The target is the bacterial mRNA interferase YoeB: MPKIAELRPDLQEYIHVHGLWKKWVKAKSLFENNPFHASLNTELLEPKHRAIYSFRLDKKYRALFVYLGEEVEVFAITKHYRKS

The starting antibody Fv, numbered sequentially along each chain, is: VH: EVQLVQSGAEVKKPGASVKVSCKASGYTFTSYIYHWVRQAPGQGLEWIGGIFPESGETYYRRKFQGRVTMTADTSTSTVYMELSSLRSEDTAVYYCARLPIDEDYDIYKFDYWGQGTLVTVSS VL: DVQVTQSPSSLSASVGDRVTITCRSSQSINRLFPFNTLSWYLHKPGKAPQLLIYDISNRASGVPDRFSGSGSGTDFTLTISSLQPEDFATYYCLQTYRGIRTFGQGTKVEIK

Every structure and change in binding described here comes from computation, and none has been measured.

## Heavy-chain H35→R

Our first reference is the starting design, where heavy-chain H35 in CDR-H1 only grazes target E13. Is H35→R an upgrade for binding? No, it is predicted to be a large downgrade, with no reliable bound arrangement. Arginine near glutamate sounds attractive, but the longer side chain may not fit at the base of this loop.

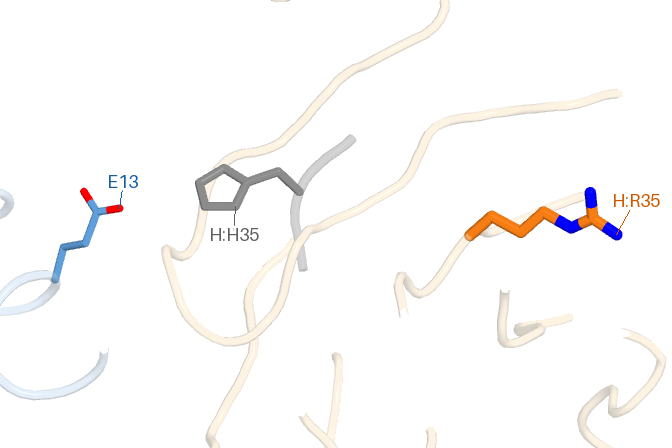
Heavy-chain H35→R is laid onto the earlier pose near target E13, with the old side chain gray, the new one orange and the target's residues blue. Here and below, any dashes link polar atoms that lie close in one sampled model; the text counts only contacts that most of the models share.

## Light-chain R101→K

Light-chain R101 in CDR-L3 forms a salt bridge with target E13. Does R101→K compromise binding? Yes, predicted binding is badly compromised, and the variant cannot be placed on the target with confidence. Lysine keeps the positive charge, so the position probably depends on arginine's reach and its broad, hydrogen-bonding guanidinium group.

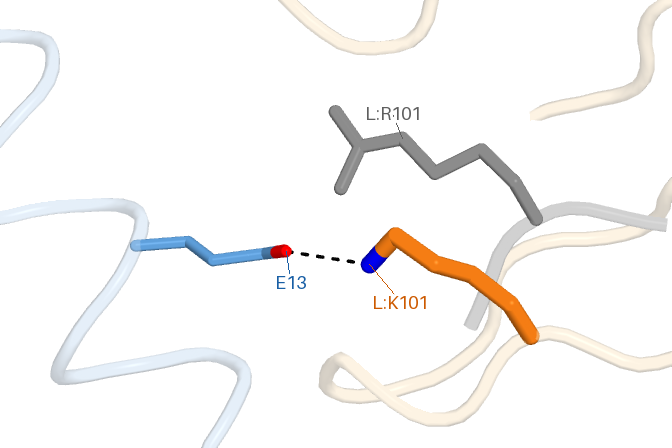
Light-chain R101→K is shown with target E13.

## Light-chain R98→N

Also in CDR-L3, light-chain R98 sits close to another positive charge, target R8. If we make R98→N, does binding suffer? No, it is expected to hold about steady. Asparagine just brushes target R8, P9 and D10. Removing the like charge brings no clear benefit, which suggests that the repulsion costs little, and we keep arginine.

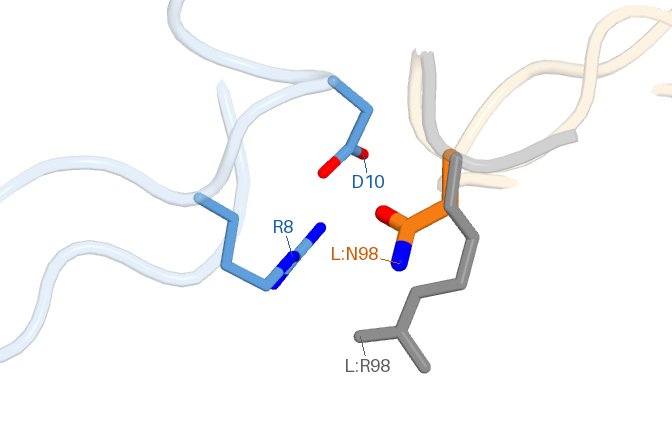
Light-chain R98→N is shown with target R8 and D10.

## Heavy-chain E103→Q

Heavy-chain E103 in CDR-H3 makes backbone hydrogen bonds to target H18 and Y61. Would E103→Q count as an affinity-maturing mutation? No, computed affinity stays roughly flat. Glutamine keeps the bond to target Y61 and gains one to D58, while the bond to H18 drops out. This looks like an even trade, and the reference stands.

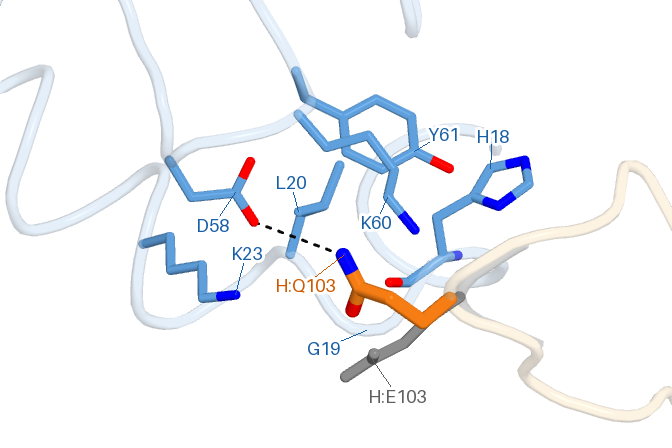
Heavy-chain E103→Q appears among target residues including H18, D58 and Y61.

## Light-chain R98→Y

Return to light-chain R98 and its like-charged neighbour, target R8. Does the R98→Y variant gain or lose affinity? Neither: predicted affinity is essentially unchanged. The tyrosine rests against target R8 and D10, but covering these charged residues with a ring apparently earns little. The mutation is not carried forward.

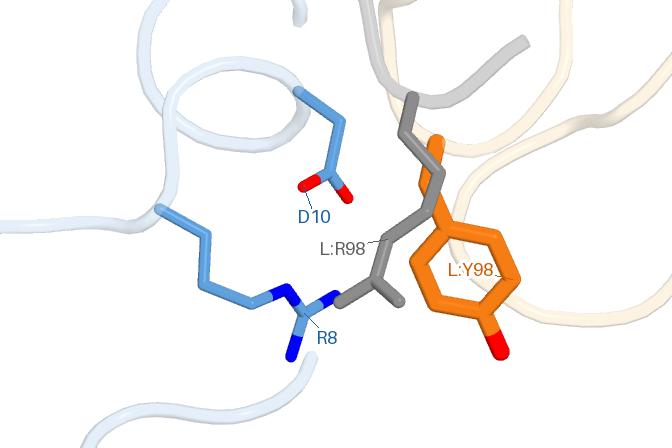
Light-chain R98→Y is drawn beside target R8 and D10.

## Heavy-chain I101→V

Heavy-chain I101 in CDR-H3 lies against target V17 and H18. Is I101→V, which trims away one carbon, an upgrade over the reference? Yes, it is a predicted upgrade, and this variant becomes the reference. Valine still touches target V17 but no longer H18. A lost contact does not explain a gain, though a smaller side chain may let the loop settle more comfortably against the helix.

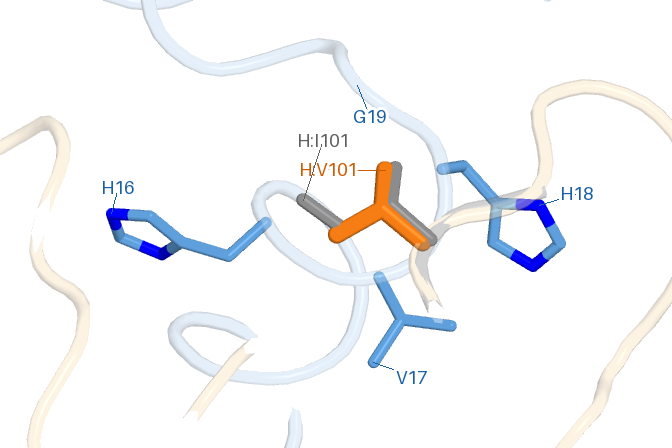
Heavy-chain I101→V is shown with target H16, V17, H18 and G19.

## Light-chain R98→T

In the new reference, light-chain R98 still lies near target R8. Does R98→T compromise binding? Yes, modelled binding weakens, and no dependable pose emerges. Asparagine and tyrosine are tolerated in the starting design, so loss of charge alone is an unlikely cause. Threonine branches next to the backbone and may disturb CDR-L3, although the changed background could also matter.

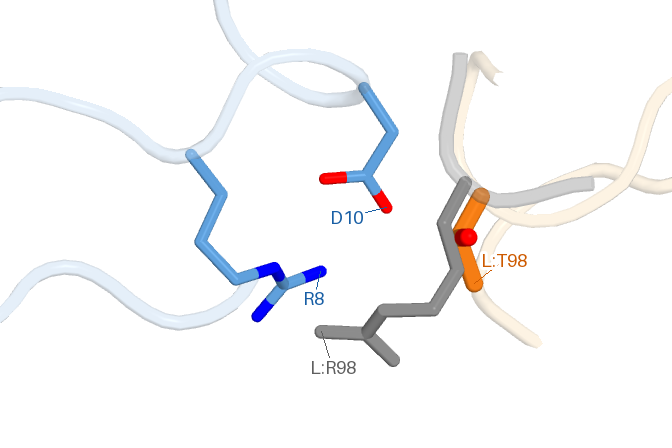
Light-chain R98→T appears with target R8 and D10.

## Heavy-chain D102→S

Heavy-chain D102 in CDR-H3 bonds backbone to backbone with target V17 and makes a backbone hydrogen bond to H18. If we make D102→S, does binding suffer? Yes, it is predicted to suffer greatly, leaving the bound structure uncertain. Serine could in principle make the same bonds, so the aspartate side chain may be helping to hold the loop in shape.

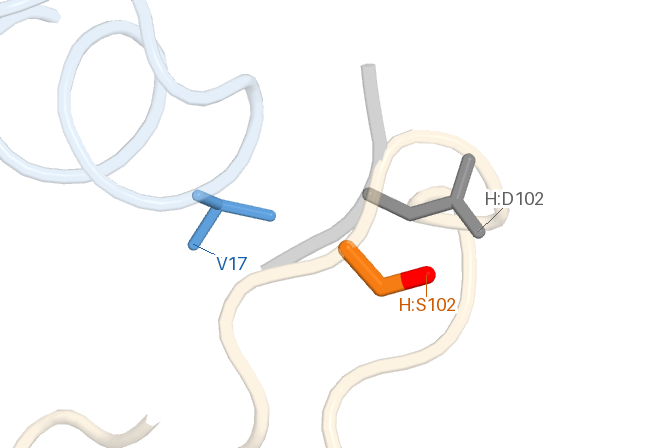
Heavy-chain D102→S is shown beside target V17.

## Heavy-chain E57→W

Heavy-chain E57 in CDR-H2 leans on target Q12 and hydrogen-bonds to it. Would E57→W mature affinity? No, it erodes computed affinity. Tryptophan touches target Q12, E13 and H16 but gives up the hydrogen bond.

Other contacts shift too. Heavy-chain F52 leaves target Q12 and E13 for W21, heavy-chain S55 loses its packing against target H16, and heavy-chain E103 gains a salt bridge to target K23. The large ring seems to win its contacts at its neighbours' expense.

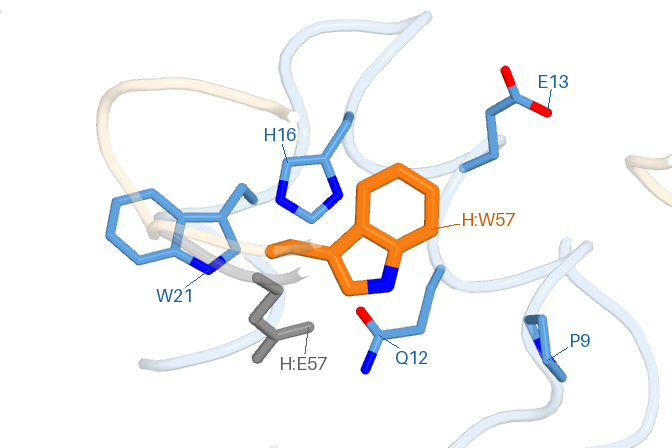
Heavy-chain E57→W is drawn with target P9, Q12, E13, H16 and W21.

## Heavy-chain D102→P

Consider heavy-chain D102 again, with its backbone bonds to target V17 and H18. Does the D102→P variant gain or lose affinity? It loses a great deal of predicted affinity and has no trustworthy pose. Proline lacks a backbone amide hydrogen and restricts backbone angles, so this result also fits a loop that needs a precise shape here.

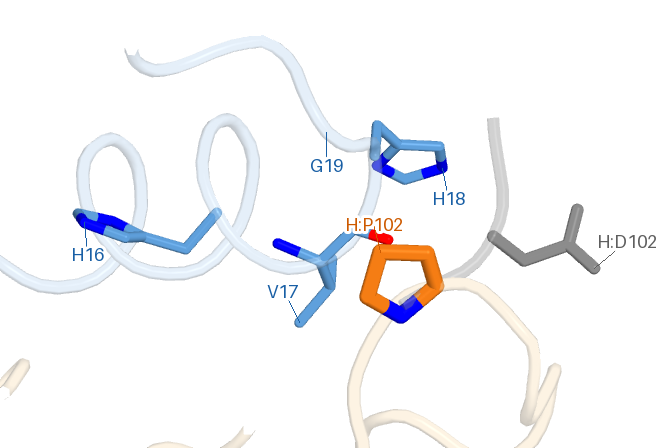
Heavy-chain D102→P is shown with target H16, V17, H18 and G19.

## Light-chain T96→N

Light-chain T96 in CDR-L3 makes no consistent contact with the target. Is T96→N an upgrade for binding? Yes, it is modelled as an upgrade, and it joins heavy-chain V101 in the reference. Asparagine makes no lasting target contact either, so the contacts leave the gain unexplained. An indirect effect on loop shape is one possibility.

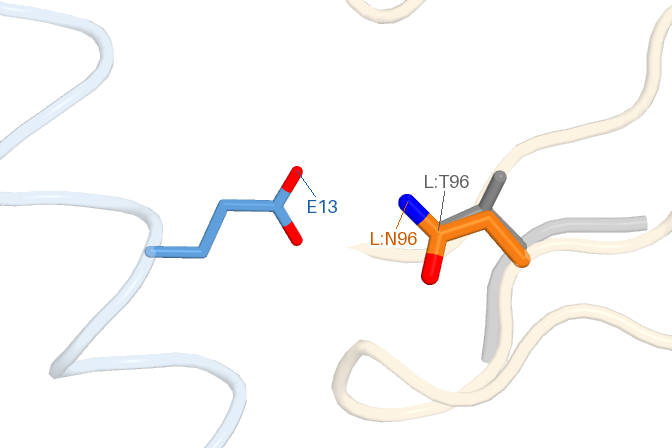
Light-chain T96→N is drawn with target E13.

## Heavy-chain S55→Y

Heavy-chain S55 in CDR-H2 hydrogen-bonds to target H16 and nestles against H16 and W21. If we make S55→Y, does binding suffer? Yes, predicted binding suffers severely, and no convincing complex is found. Both side chains carry a hydroxyl, but tyrosine holds it beyond a ring that probably cannot fit in serine's space.

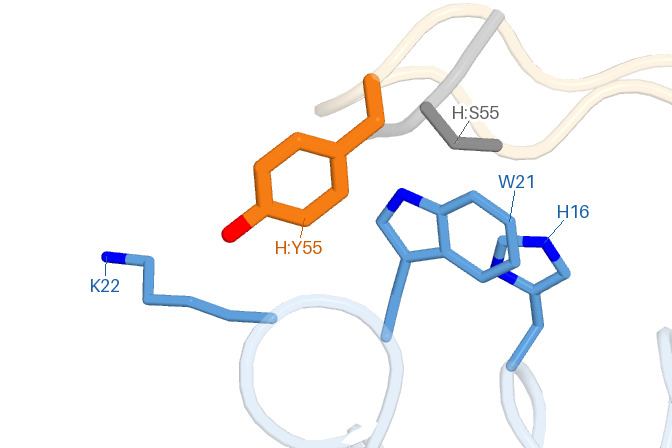
Heavy-chain S55→Y appears with target H16, W21 and K22.

## Heavy-chain D102→S with light-chain N96

With light-chain N96 now present, heavy-chain D102 still makes its backbone bonds to target V17 and H18. Would D102→S mature affinity in this background? No, it erodes predicted affinity, though the drop is less severe than before. This time a pose is available: serine keeps the bond to target V17 and loses the one to H18. That supports the idea that aspartate helps position the loop.

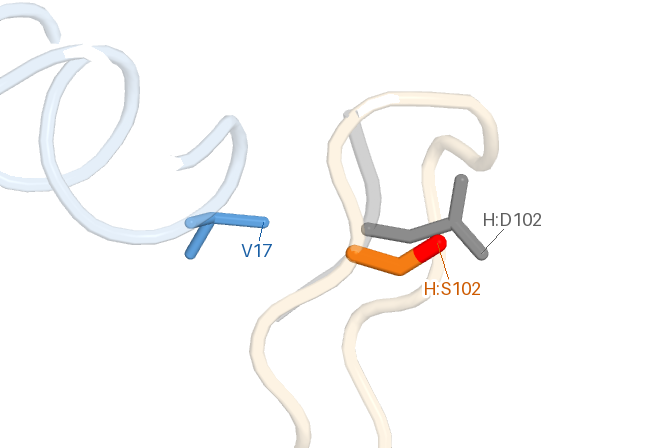
Heavy-chain D102→S is drawn with target V17.

## Heavy-chain E103→Y

In the current reference, heavy-chain E103 makes a backbone hydrogen bond to target Y61, and its negative charge lies near target D58. Does the E103→Y variant gain or lose affinity? It makes a large predicted gain and becomes the reference.

Tyrosine fits against target L20, D58, K60 and Y61, hydrogen-bonds to D58, and makes backbone bonds to both H18 and Y61. Heavy-chain D106 also gains a salt bridge to target K79. In the starting design, glutamine likewise removes the charge and bonds to target D58 without benefit, so the ring's packing is the likely difference.

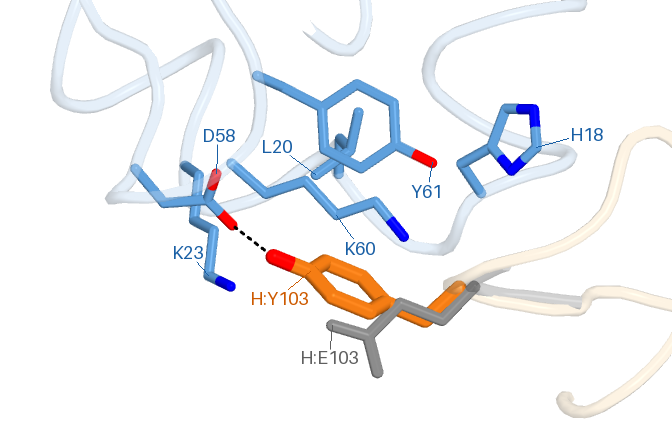
Heavy-chain E103→Y is shown with target H18, L20, K23, D58, K60 and Y61.

## Heavy-chain E54→W

Heavy-chain E54 in CDR-H2 rests against target W21. Is E54→W an upgrade over the reference? No, it is a steep predicted downgrade, and the antibody's placement becomes unreliable. Neighbouring tryptophans stack only if the geometry allows, and there may be no room here for another ring.

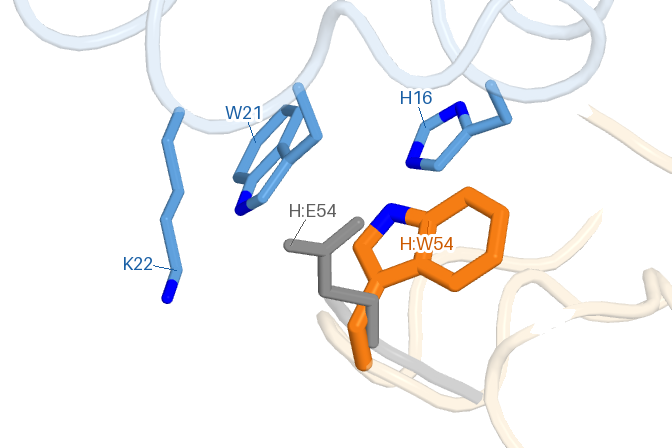
Heavy-chain E54→W is laid onto the earlier pose with target H16, W21 and K22.

## Heavy-chain D104→W

Heavy-chain D104 in CDR-H3 forms a salt bridge with target K60 and a backbone hydrogen bond to K79. Does D104→W compromise binding? Yes, computed binding falls sharply, with no well-defined complex. Tryptophan cannot make the salt bridge, and its bulk probably suits this lysine-flanked site poorly.

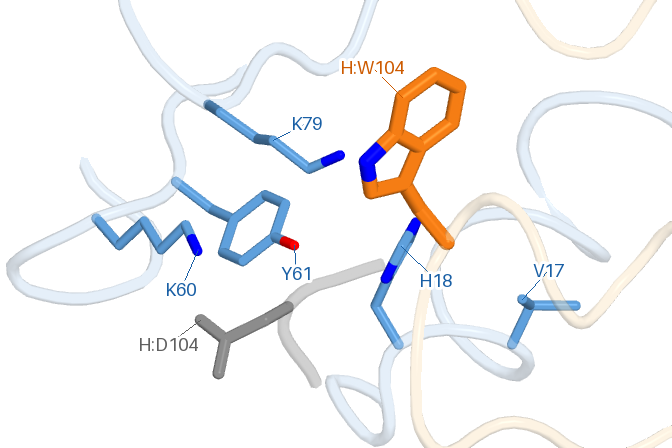
Heavy-chain D104→W is laid onto the earlier pose with target V17, H18, K60, Y61 and K79.

## Heavy-chain D106→Y

Further along CDR-H3, heavy-chain D106 hydrogen-bonds to target H18 and pairs with the charge of K79. If we make D106→Y, does binding suffer? Yes, it is expected to suffer heavily. There is no credible pose to inspect, but a large neutral ring is unlikely to replace a short acid that serves both partners.

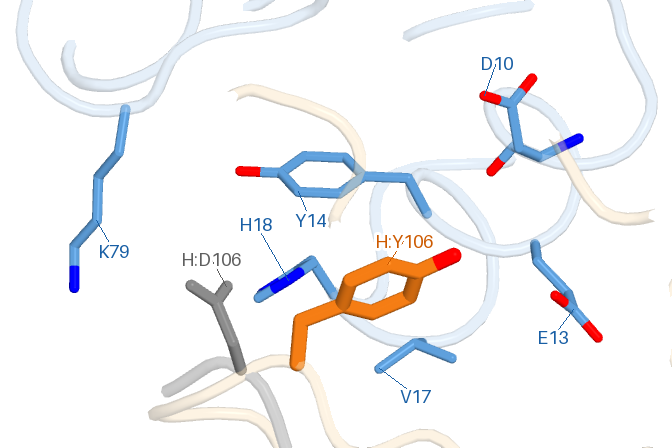
Heavy-chain D106→Y appears among target residues including Y14, H18 and K79.

## Heavy-chain Y103→K

Heavy-chain Y103 lies against target L20, D58, K60 and Y61 and hydrogen-bonds to D58. Does the Y103→K variant gain or lose affinity? It is predicted to lose a great deal. Lysine keeps the backbone bonds to target H18 and Y61 and forms a salt bridge with D58, but it gives up the ring's packing and brings a like charge near target K23. The new charge pair apparently cannot cover those costs.

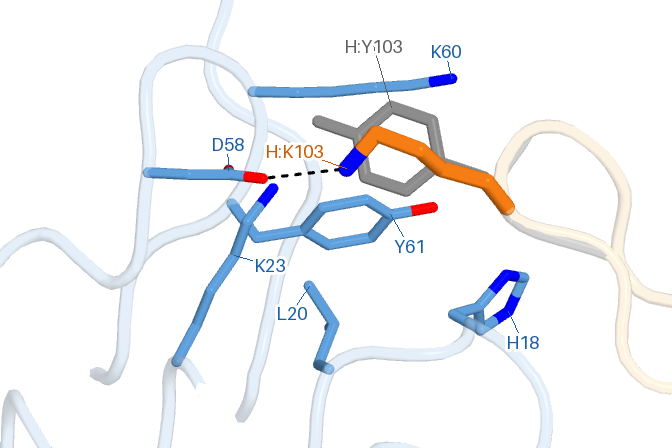
Heavy-chain Y103→K is shown with target H18, L20, K23, D58, K60 and Y61.

## What YoeB asks of a binder

The best design overall carries heavy-chain I101→V, light-chain T96→N and heavy-chain E103→Y. Its interface is modelled with confidence, and it is predicted to bind far better than the start.

Its sequence is: VH: EVQLVQSGAEVKKPGASVKVSCKASGYTFTSYIYHWVRQAPGQGLEWIGGIFPESGETYYRRKFQGRVTMTADTSTSTVYMELSSLRSEDTAVYYCARLPVDYDYDIYKFDYWGQGTLVTVSS VL: DVQVTQSPSSLSASVGDRVTITCRSSQSINRLFPFNTLSWYLHKPGKAPQLLIYDISNRASGVPDRFSGSGSGTDFTLTISSLQPEDFATYYCLQNYRGIRTFGQGTKVEIK

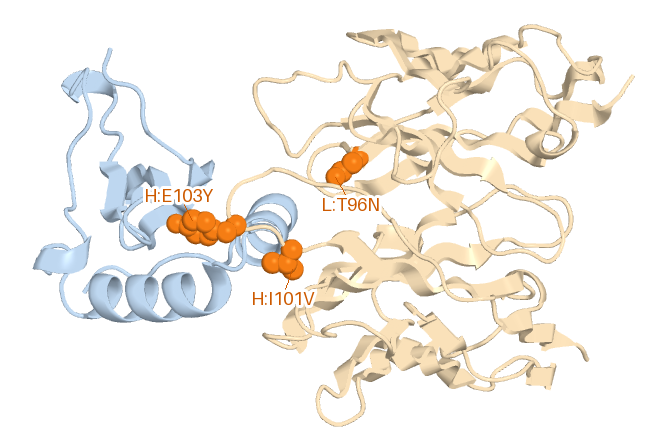
The final complex shows the target in pale blue and the binder in pale orange, with side chains that differ from the start as orange spheres.

The predictions favor a binder that grips the target's helical surface from Q12 to W21 and reaches the loop residues D58, K60, Y61 and K79 with CDR-H3. In that heavy-chain loop they favor tyrosine at 103 for packing and hydrogen bonding together, valine over isoleucine at 101, and aspartate at 102, probably for loop shape. Aspartates at heavy-chain 104 and 106 meet target K60 and K79.

Along the helical surface, they favor a small serine at heavy-chain 55 for target H16, glutamates at heavy-chain 54 and 57 for target W21 and Q12, and arginine at light-chain 101 for target E13. Heavy-chain I33, F52, Y59 and Y108 and light-chain F35 also touch this surface, though no variant tests them. Asparagine is preferred at light-chain 96 despite having no steady contact, while light-chain 98 tolerates asparagine or tyrosine but fares worse with threonine.

The predictions argue against bulky rings at heavy-chain 54, 55, 57, 104 and 106, and against serine or proline at heavy-chain 102. They also warn against choosing by charge alone: arginine at heavy-chain 35, lysine at heavy-chain 103 and lysine at light-chain 101 each offer a positive charge to a nearby target acid, and each is predicted to weaken binding greatly.